# Designing a minibinder for a SWIM zinc finger protein

How can a small helical binder cover greasy side chains while satisfying the serines, charges and backbone groups scattered among them? That is the problem posed by this site on a SWIM zinc finger family protein from Desulfurococcus sp.

Target sequence: MDVKDTRLKLEEDASRGVEARSVLPLVYEHRFVRLKTPGDRDIWVYMGPRSDYVVIPGTYCSCMDFSVRVVSRSSYPYCKHLLGLEVALRRNLYRNLEVGESDAVGIVREILSQGFSRTLRRLLK

Starting binder: MEEIEEFFKENSKNYKKAKFQIEIFERVYDYLYEVIGDDSRILELLVFNLILKKYIPMLPPDQAKILLKYLIEKYKDKNKAVVELLEKELKKYE

Here is the predicted structure of the unmutated complex.
Amino acid sequence: MDVKDTRLKLEEDASRGVEARSVLPLVYEHRFVRLKTPGDRDIWVYMGPRSDYVVIPGTYCSCMDFSVRVVSRSSYPYCKHLLGLEVALRRNLYRNLEVGESDAVGIVREILSQGFSRTLRRLLK
Amino acid sequence: MEEIEEFFKENSKNYKKAKFQIEIFERVYDYLYEVIGDDSRILELLVFNLILKKYIPMLPPDQAKILLKYLIEKYKDKNKAVVELLEKELKKYE
Repeated sequence: MDVKDTRLKLEEDASRGVEARSVLPLVYEHRFVRLKTPGDRDIWVYMGPRSDYVVIPGTYCSCMDFSVRVVSRSSYPYCKHLLGLEVALRRNLYRNLEVGESDAVGIVREILSQGFSRTLRRLLK
Repeated sequence: MEEIEEFFKENSKNYKKAKFQIEIFERVYDYLYEVIGDDSRILELLVFNLILKKYIPMLPPDQAKILLKYLIEKYKDKNKAVVELLEKELKKYE
């Protein structure tokens, strides 16, 4: 299984059926945030109750489930956060936050190093 | 990527995992570079979180060395800080 195949499976599952419905609670809770940067580029973040994740559409999530089940064990093609983001994109159900470049970098650093972004919460208040 | 695939076929029963892991890392690296630029601190954290923290410890030492050497060669002219981190890790096997 390669990255192209996992992406195609993800897109198929996000468009219909039981899998898409299984992540609707995350989507309707607006846990996905689009960080709009000055360079006309986006960074996507999943905000969980205890942890935040950087999510690259169709490709990557910084969560433990992605690193273990998808990457290390190759036992599943995506994590629920990747599927949730695909559904959120299709339904246009996500929050938008315009950020300066230094804040975007700071948020990504905090998530990748600590699993949680205080900067993100400060900006959303 | 063909070179790493051929090498792992000769030296590893887990070549599909290695190929997949390398592809994920390369796509994430390219995405983050394109979106937020060549921020060495973020790219170092990416290498740490995707390669060094979880994947390298799961590989036999000979395969870990091969992956590290491949990544060092691939990024030697692209990001000095990433290469230095990988070289530091590689020294643990020598």

All structures and effects here are computed, with outcomes judged from interface scores rather than experiments. Each mutant is compared with the parent sequence, the best design up to that point. Target residues are always labelled as such; all others belong to the binder.

## L45I/N49Q

Q: What follows from two conservative changes in helix 2?

A: The pair is predicted to be tolerated, without benefit, so the parent sequence stays. I45 keeps target L112 but loses target S113. Q49 only grazes target L112, giving up the backbone hydrogen bond made by N49, which suggests that bond is dispensable.

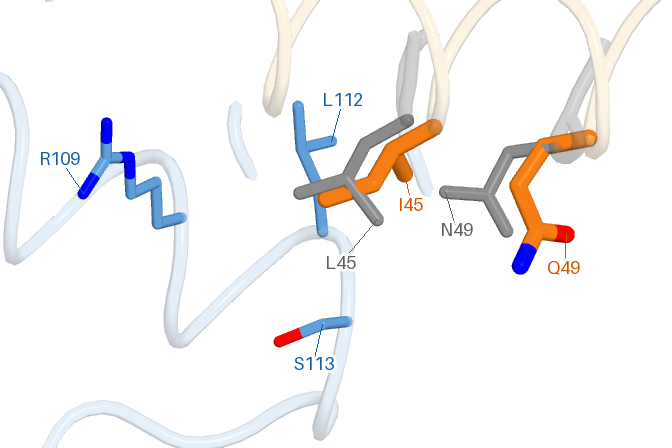
L45I/N49Q near target R109, L112 and S113, with old side chains gray, new ones orange and target residues blue. The close-ups each come from a single predicted structure, whose polar contacts are dashed; a bond that most other predictions lack is treated as absent in the text.

## I36S/N49F

Q: What if helix 1 takes a serine and helix 2 a phenylalanine?

A: The predicted effect is strongly negative. I36 had rested against target V105, and N49 had bonded to the backbone of target L112. The mutant cannot be placed reliably on the target, so its contacts offer no explanation.

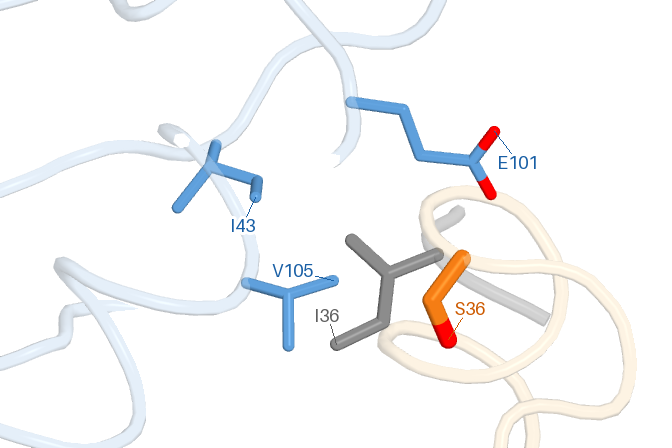
I36S with target I43, E101 and V105.

## F20M/V35Y

Q: How does helix 1 respond to losing one aromatic ring and gaining another?

A: This mutant is predicted to bind more weakly. F20 spans target D2, V3, T6, V70 and V71, of which methionine reaches only V70. Y35 keeps valine's contact with target R41 but loses target I43. Either loss of nonpolar packing could be responsible.

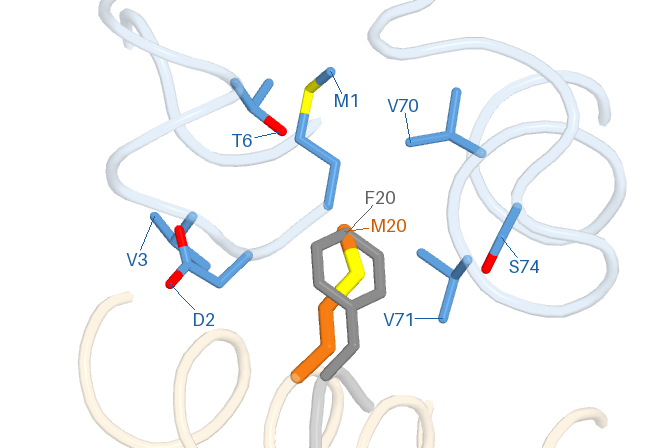
F20M among target residues including V3, V70 and V71.

## N49H

Q: What does histidine do in place of this helix 2 asparagine?

A: It is predicted to be advantageous and is carried forward. The backbone hydrogen bond to target L112 gives way to packing against target L112 and S113. A flat, polar ring plausibly suits this half-greasy, half-polar spot. Elsewhere, K54 gains a hydrogen bond to the backbone of target S62.

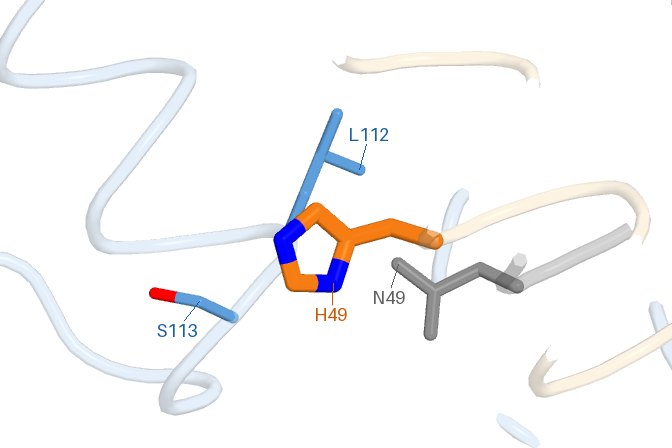
N49H beside target L112 and S113.

## Q21R/K54R

Q: What comes of placing an arginine in each of helices 1 and 2?

A: The mutant is superior by the score, and both changes are kept. R21 lies against target V71, as glutamine did. R54 retains the backbone bond to target S62, adding packing with target M64 and a hydrogen bond to target S67. Its guanidinium group can serve several acceptors, a likely benefit, though neither change is isolated.

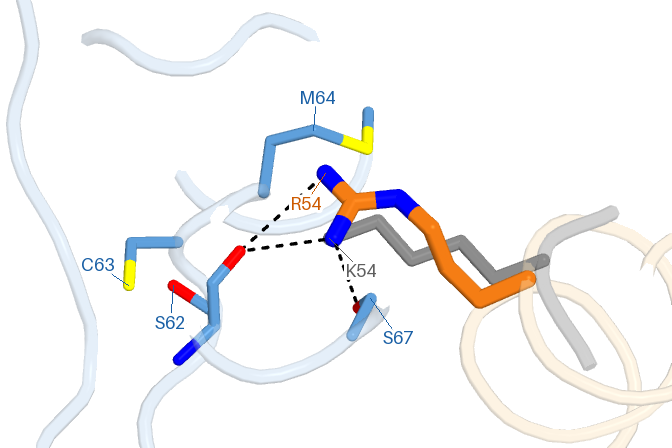
K54R with target S62, C63, M64 and S67.

## K17S/R21M

Q: What happens when two positive residues in helix 1 become neutral?

A: Tighter binding is predicted, and this becomes the parent sequence. K17 no longer had a stable contact, whereas S17 hydrogen-bonds to the backbone of target S72. M21 extends the packing from target V71 to target S72, and E23 gains a bond to the backbone of target V3. Smaller, neutral side chains may settle better against this uncharged patch.

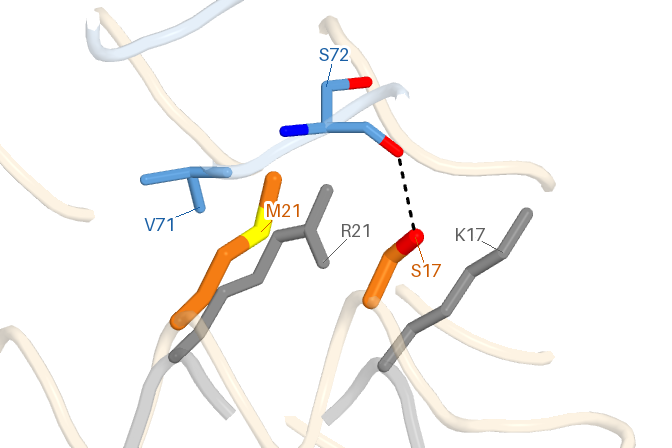
K17S/R21M beside target V71 and S72.

## I36Y/D39S

Q: How does a tyrosine in helix 1 fare alongside a serine in the following loop?

A: The pair is predicted to be severely damaging. Y36 keeps target I43 but exchanges target V105 for target T37, while neither D39 nor S39 has a lasting contact. The bulky ring may fit poorly where isoleucine joined two aliphatic side chains.

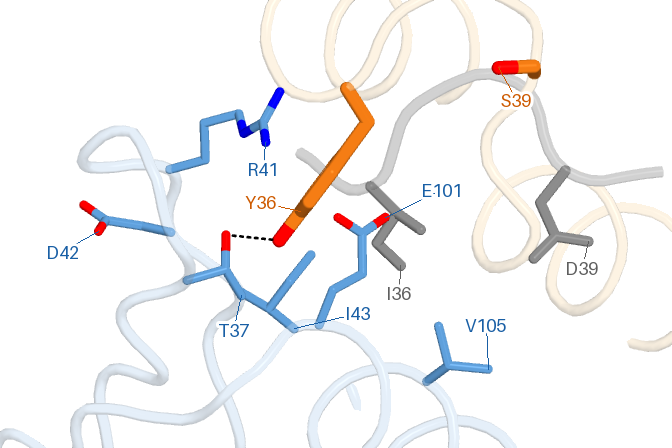
I36Y/D39S near target T37, I43 and V105.

## F48E/R54D

Q: What is the effect of two acidic residues in helix 2?

A: The predicted effect is negative. Position 48 has no persistent target contact before or after. D54 merely brushes target S67, losing arginine's hydrogen bonds and its packing with target M64. Aspartate is probably too short to bridge these partners, although F48E may also contribute.

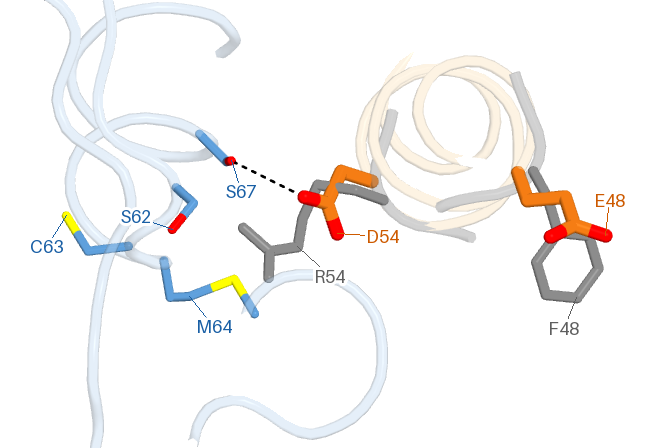
F48E/R54D with target S62, C63, M64 and S67.

## V35K/R54D

Q: What if that aspartate is paired with a lysine in helix 1?

A: This mutant is inferior by the score. K35 keeps target R41 and I43, trading target T37 for target D42. D54 now hydrogen-bonds to target S67 and S72 but still lacks target S62 and M64. The new bonds apparently do not compensate for what is lost.

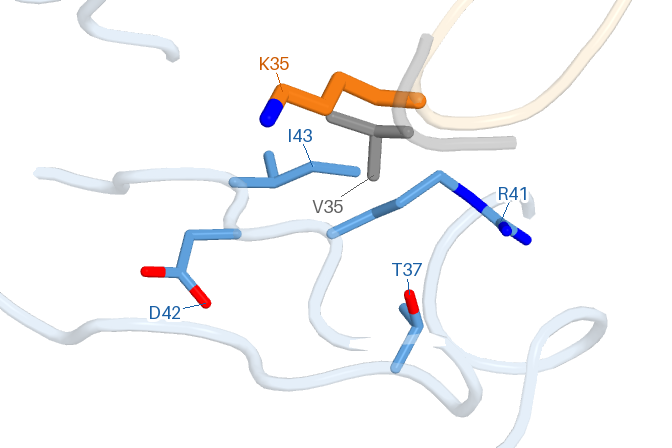
V35K among target T37, R41, D42 and I43.

## D39S

Q: What does the loop serine do alone?

A: It is predicted to be tolerated, with no real gain, and is not adopted. Neither side chain holds on to the target. This points to I36Y as the main cause of the large setback with I36Y/D39S.

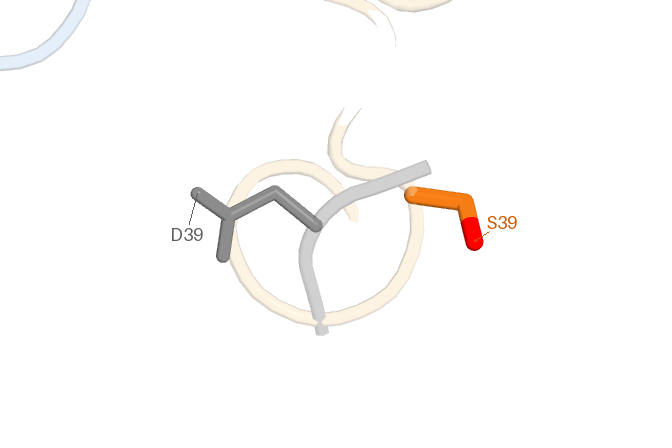
D39S, with no target residue near enough to draw.

## Y15E/L50A

Q: What results from glutamate in helix 1 and alanine in helix 2?

A: Much weaker binding is predicted. Position 15 has no regular target partner in either form. A50 still meets target Y60 but offers its ring less surface than leucine, and S17 and M21 lose their interactions with target S72.

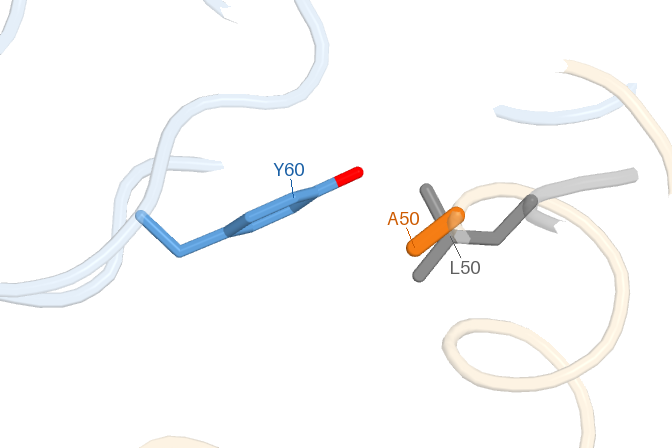
L50A beside target Y60.

## M21R/R41E

Q: What if arginine returns to position 21 while a helix 2 charge is reversed?

A: The mutant is far inferior by the score. E41 forms a salt bridge with target R109, where R41 had no stable partner. However, R21 keeps only target V71, and the bonds from S17 and E23 to the target backbone disappear. Those losses may outweigh the new ion pair.

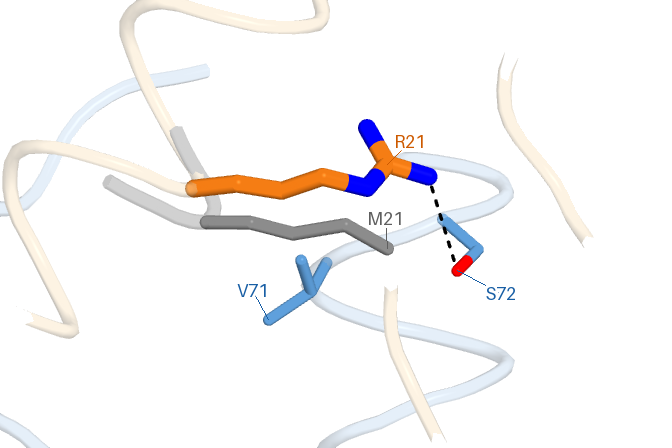
M21R next to target V71 and S72.

## M21F/Y55F

Q: How does phenylalanine serve at these positions in helices 1 and 2?

A: The combination is predicted to be damaging. F21 touches target V71 and S72 as methionine did, yet S17 and E23 lose their hydrogen bonds. F55, lacking tyrosine's hydroxyl, loses target V71 and scarcely reaches target S67. Either the rigid ring or the missing hydroxyl could disturb the fit.

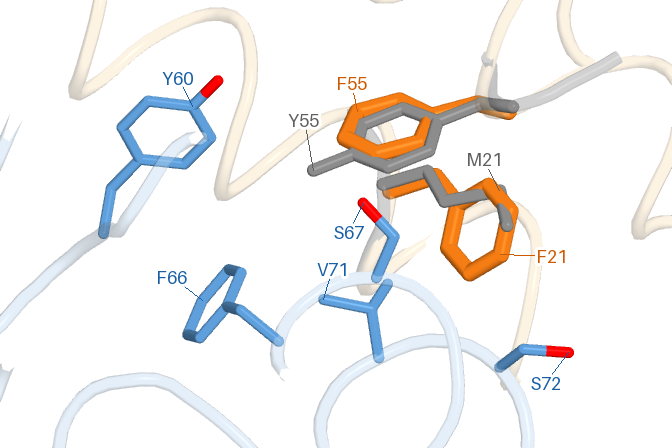
M21F/Y55F with target residues including S67, V71 and S72.

## L50A

Q: What happens when this helix 2 leucine is shortened on its own?

A: The predicted effect is large and negative. L50 leans on target Y60, whereas alanine here makes no lasting contact. M21, E34 and I42 lose packing too, suggesting that leucine helps seat the whole binder. This change alone could account for the Y15E/L50A result.

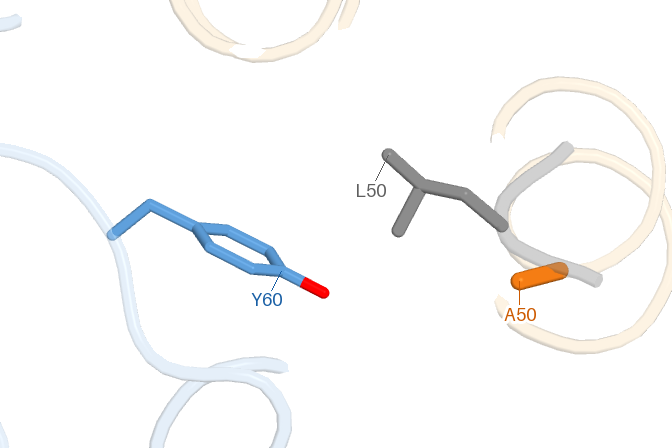
L50A and target Y60.

## V28N/R54K

Q: What comes of asparagine in helix 1, with lysine restored in helix 2?

A: The mutant is greatly inferior by the score, and no dependable bound structure emerges. V28 had nestled against target I56 and Y60, while R54 had bonded to target S62 and S67. Earlier parents accommodated K54, so a polar amide on the hydrophobic patch is the likelier cause, though unproven.

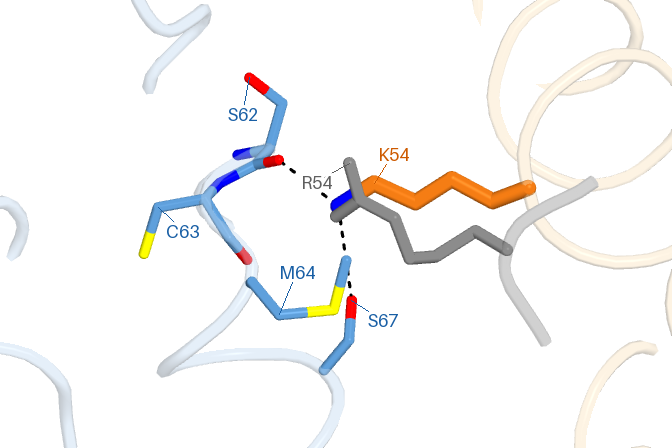
R54K near target S62, C63, M64 and S67.

## E34F/Y55L

Q: How do purely hydrophobic side chains fare at these sites in helices 1 and 2?

A: The mutant is predicted to bind far more weakly. F34 still lies against target R41 and makes a backbone hydrogen bond to it, but cannot form glutamate's salt bridge. L55 loses tyrosine's packing with target S67 and V71. Both losses may matter.

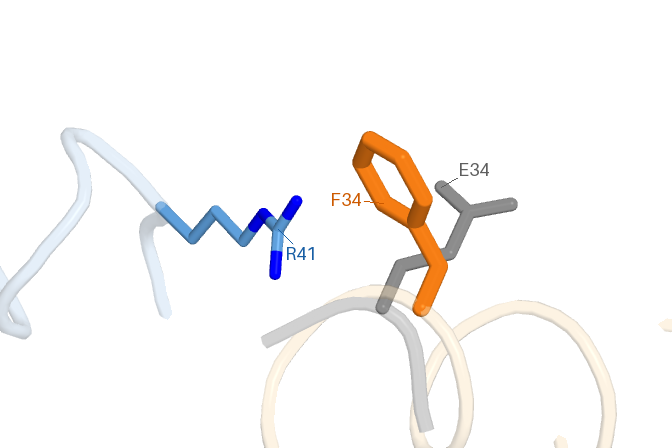
E34F beside target R41.

## R27Q

Q: What does removing this positive charge from helix 1 do?

A: The change is predicted to be damaging. R27 packs against target V3 and T59 despite sitting near the positive target R7. Glutamine only skims all three, so arginine's reach seems worth more than relief from repulsion.

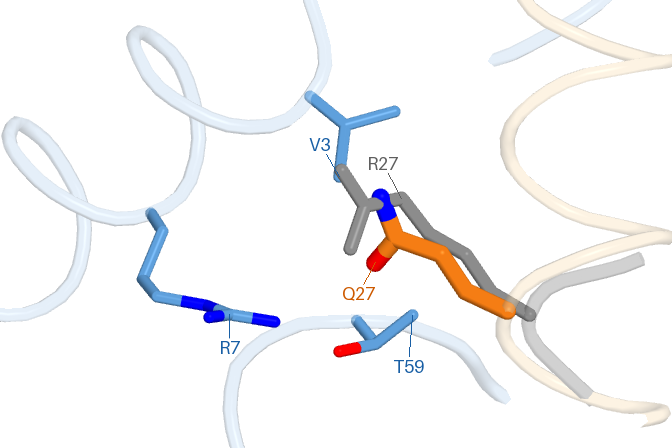
R27Q with target V3, R7 and T59.

## V35T

Q: What if a hydroxyl replaces one methyl of this helix 1 valine?

A: The predicted effect is negative. T35 keeps target T37, R41 and I43, adding contact with target D42 and a backbone hydrogen bond to target T37. These local contacts do not explain the decline. Burying a hydroxyl may be costly, and farther away S17 loses its bond to target S72.

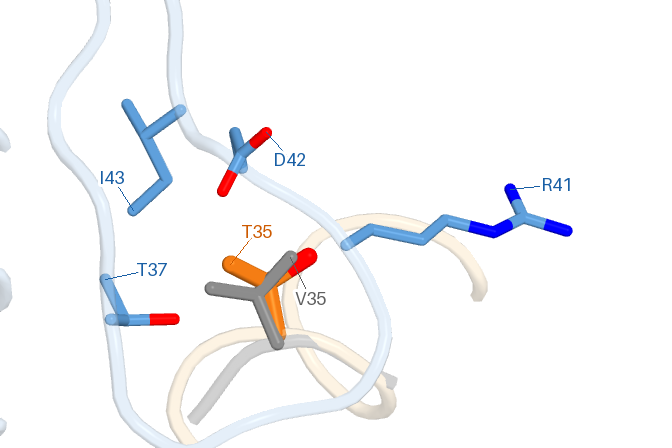
V35T among target T37, R41, D42 and I43.

## K17S/Q21M/N49H/K54R

The best design overall carries these four changes. It is far superior to the starting binder by the score, and its interface is predicted with confidence.

Final sequence: MEEIEEFFKENSKNYKSAKFMIEIFERVYDYLYEVIGDDSRILELLVFHLILKRYIPMLPPDQAKILLKYLIEKYKDKNKAVVELLEKELKKYE

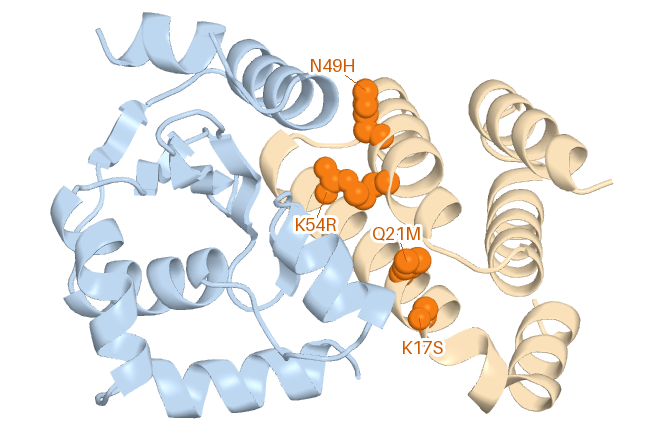
The final complex, with the target pale blue, the binder pale orange and side chains that differ from the start as orange spheres.

## What this target wants from a binder

The predictions favor a hydrophobic centre, with V28 and L50 against target Y60, flanked by aliphatic V35 and I36 at target I43 and aromatic F20 across target V3 and V71. The evidence is most direct for L50 and V35, each changed alone.

Around that centre, they favor side chains that combine packing with polarity: H49 at target L112 and S113, long R27 at target V3 and T59, and R54 bridging target S62 and S67. Paired changes also support small, polar S17 and flexible M21 near target S72, Y55 at target S67 and V71, and acidic E34 opposite target R41.

The predictions argue against shrinking the hydrophobic residues or making them polar, putting a bulky ring at position 36, and shortening R27 or R54. An added salt bridge or hydrogen bond does not ensure a better design when contacts elsewhere are lost.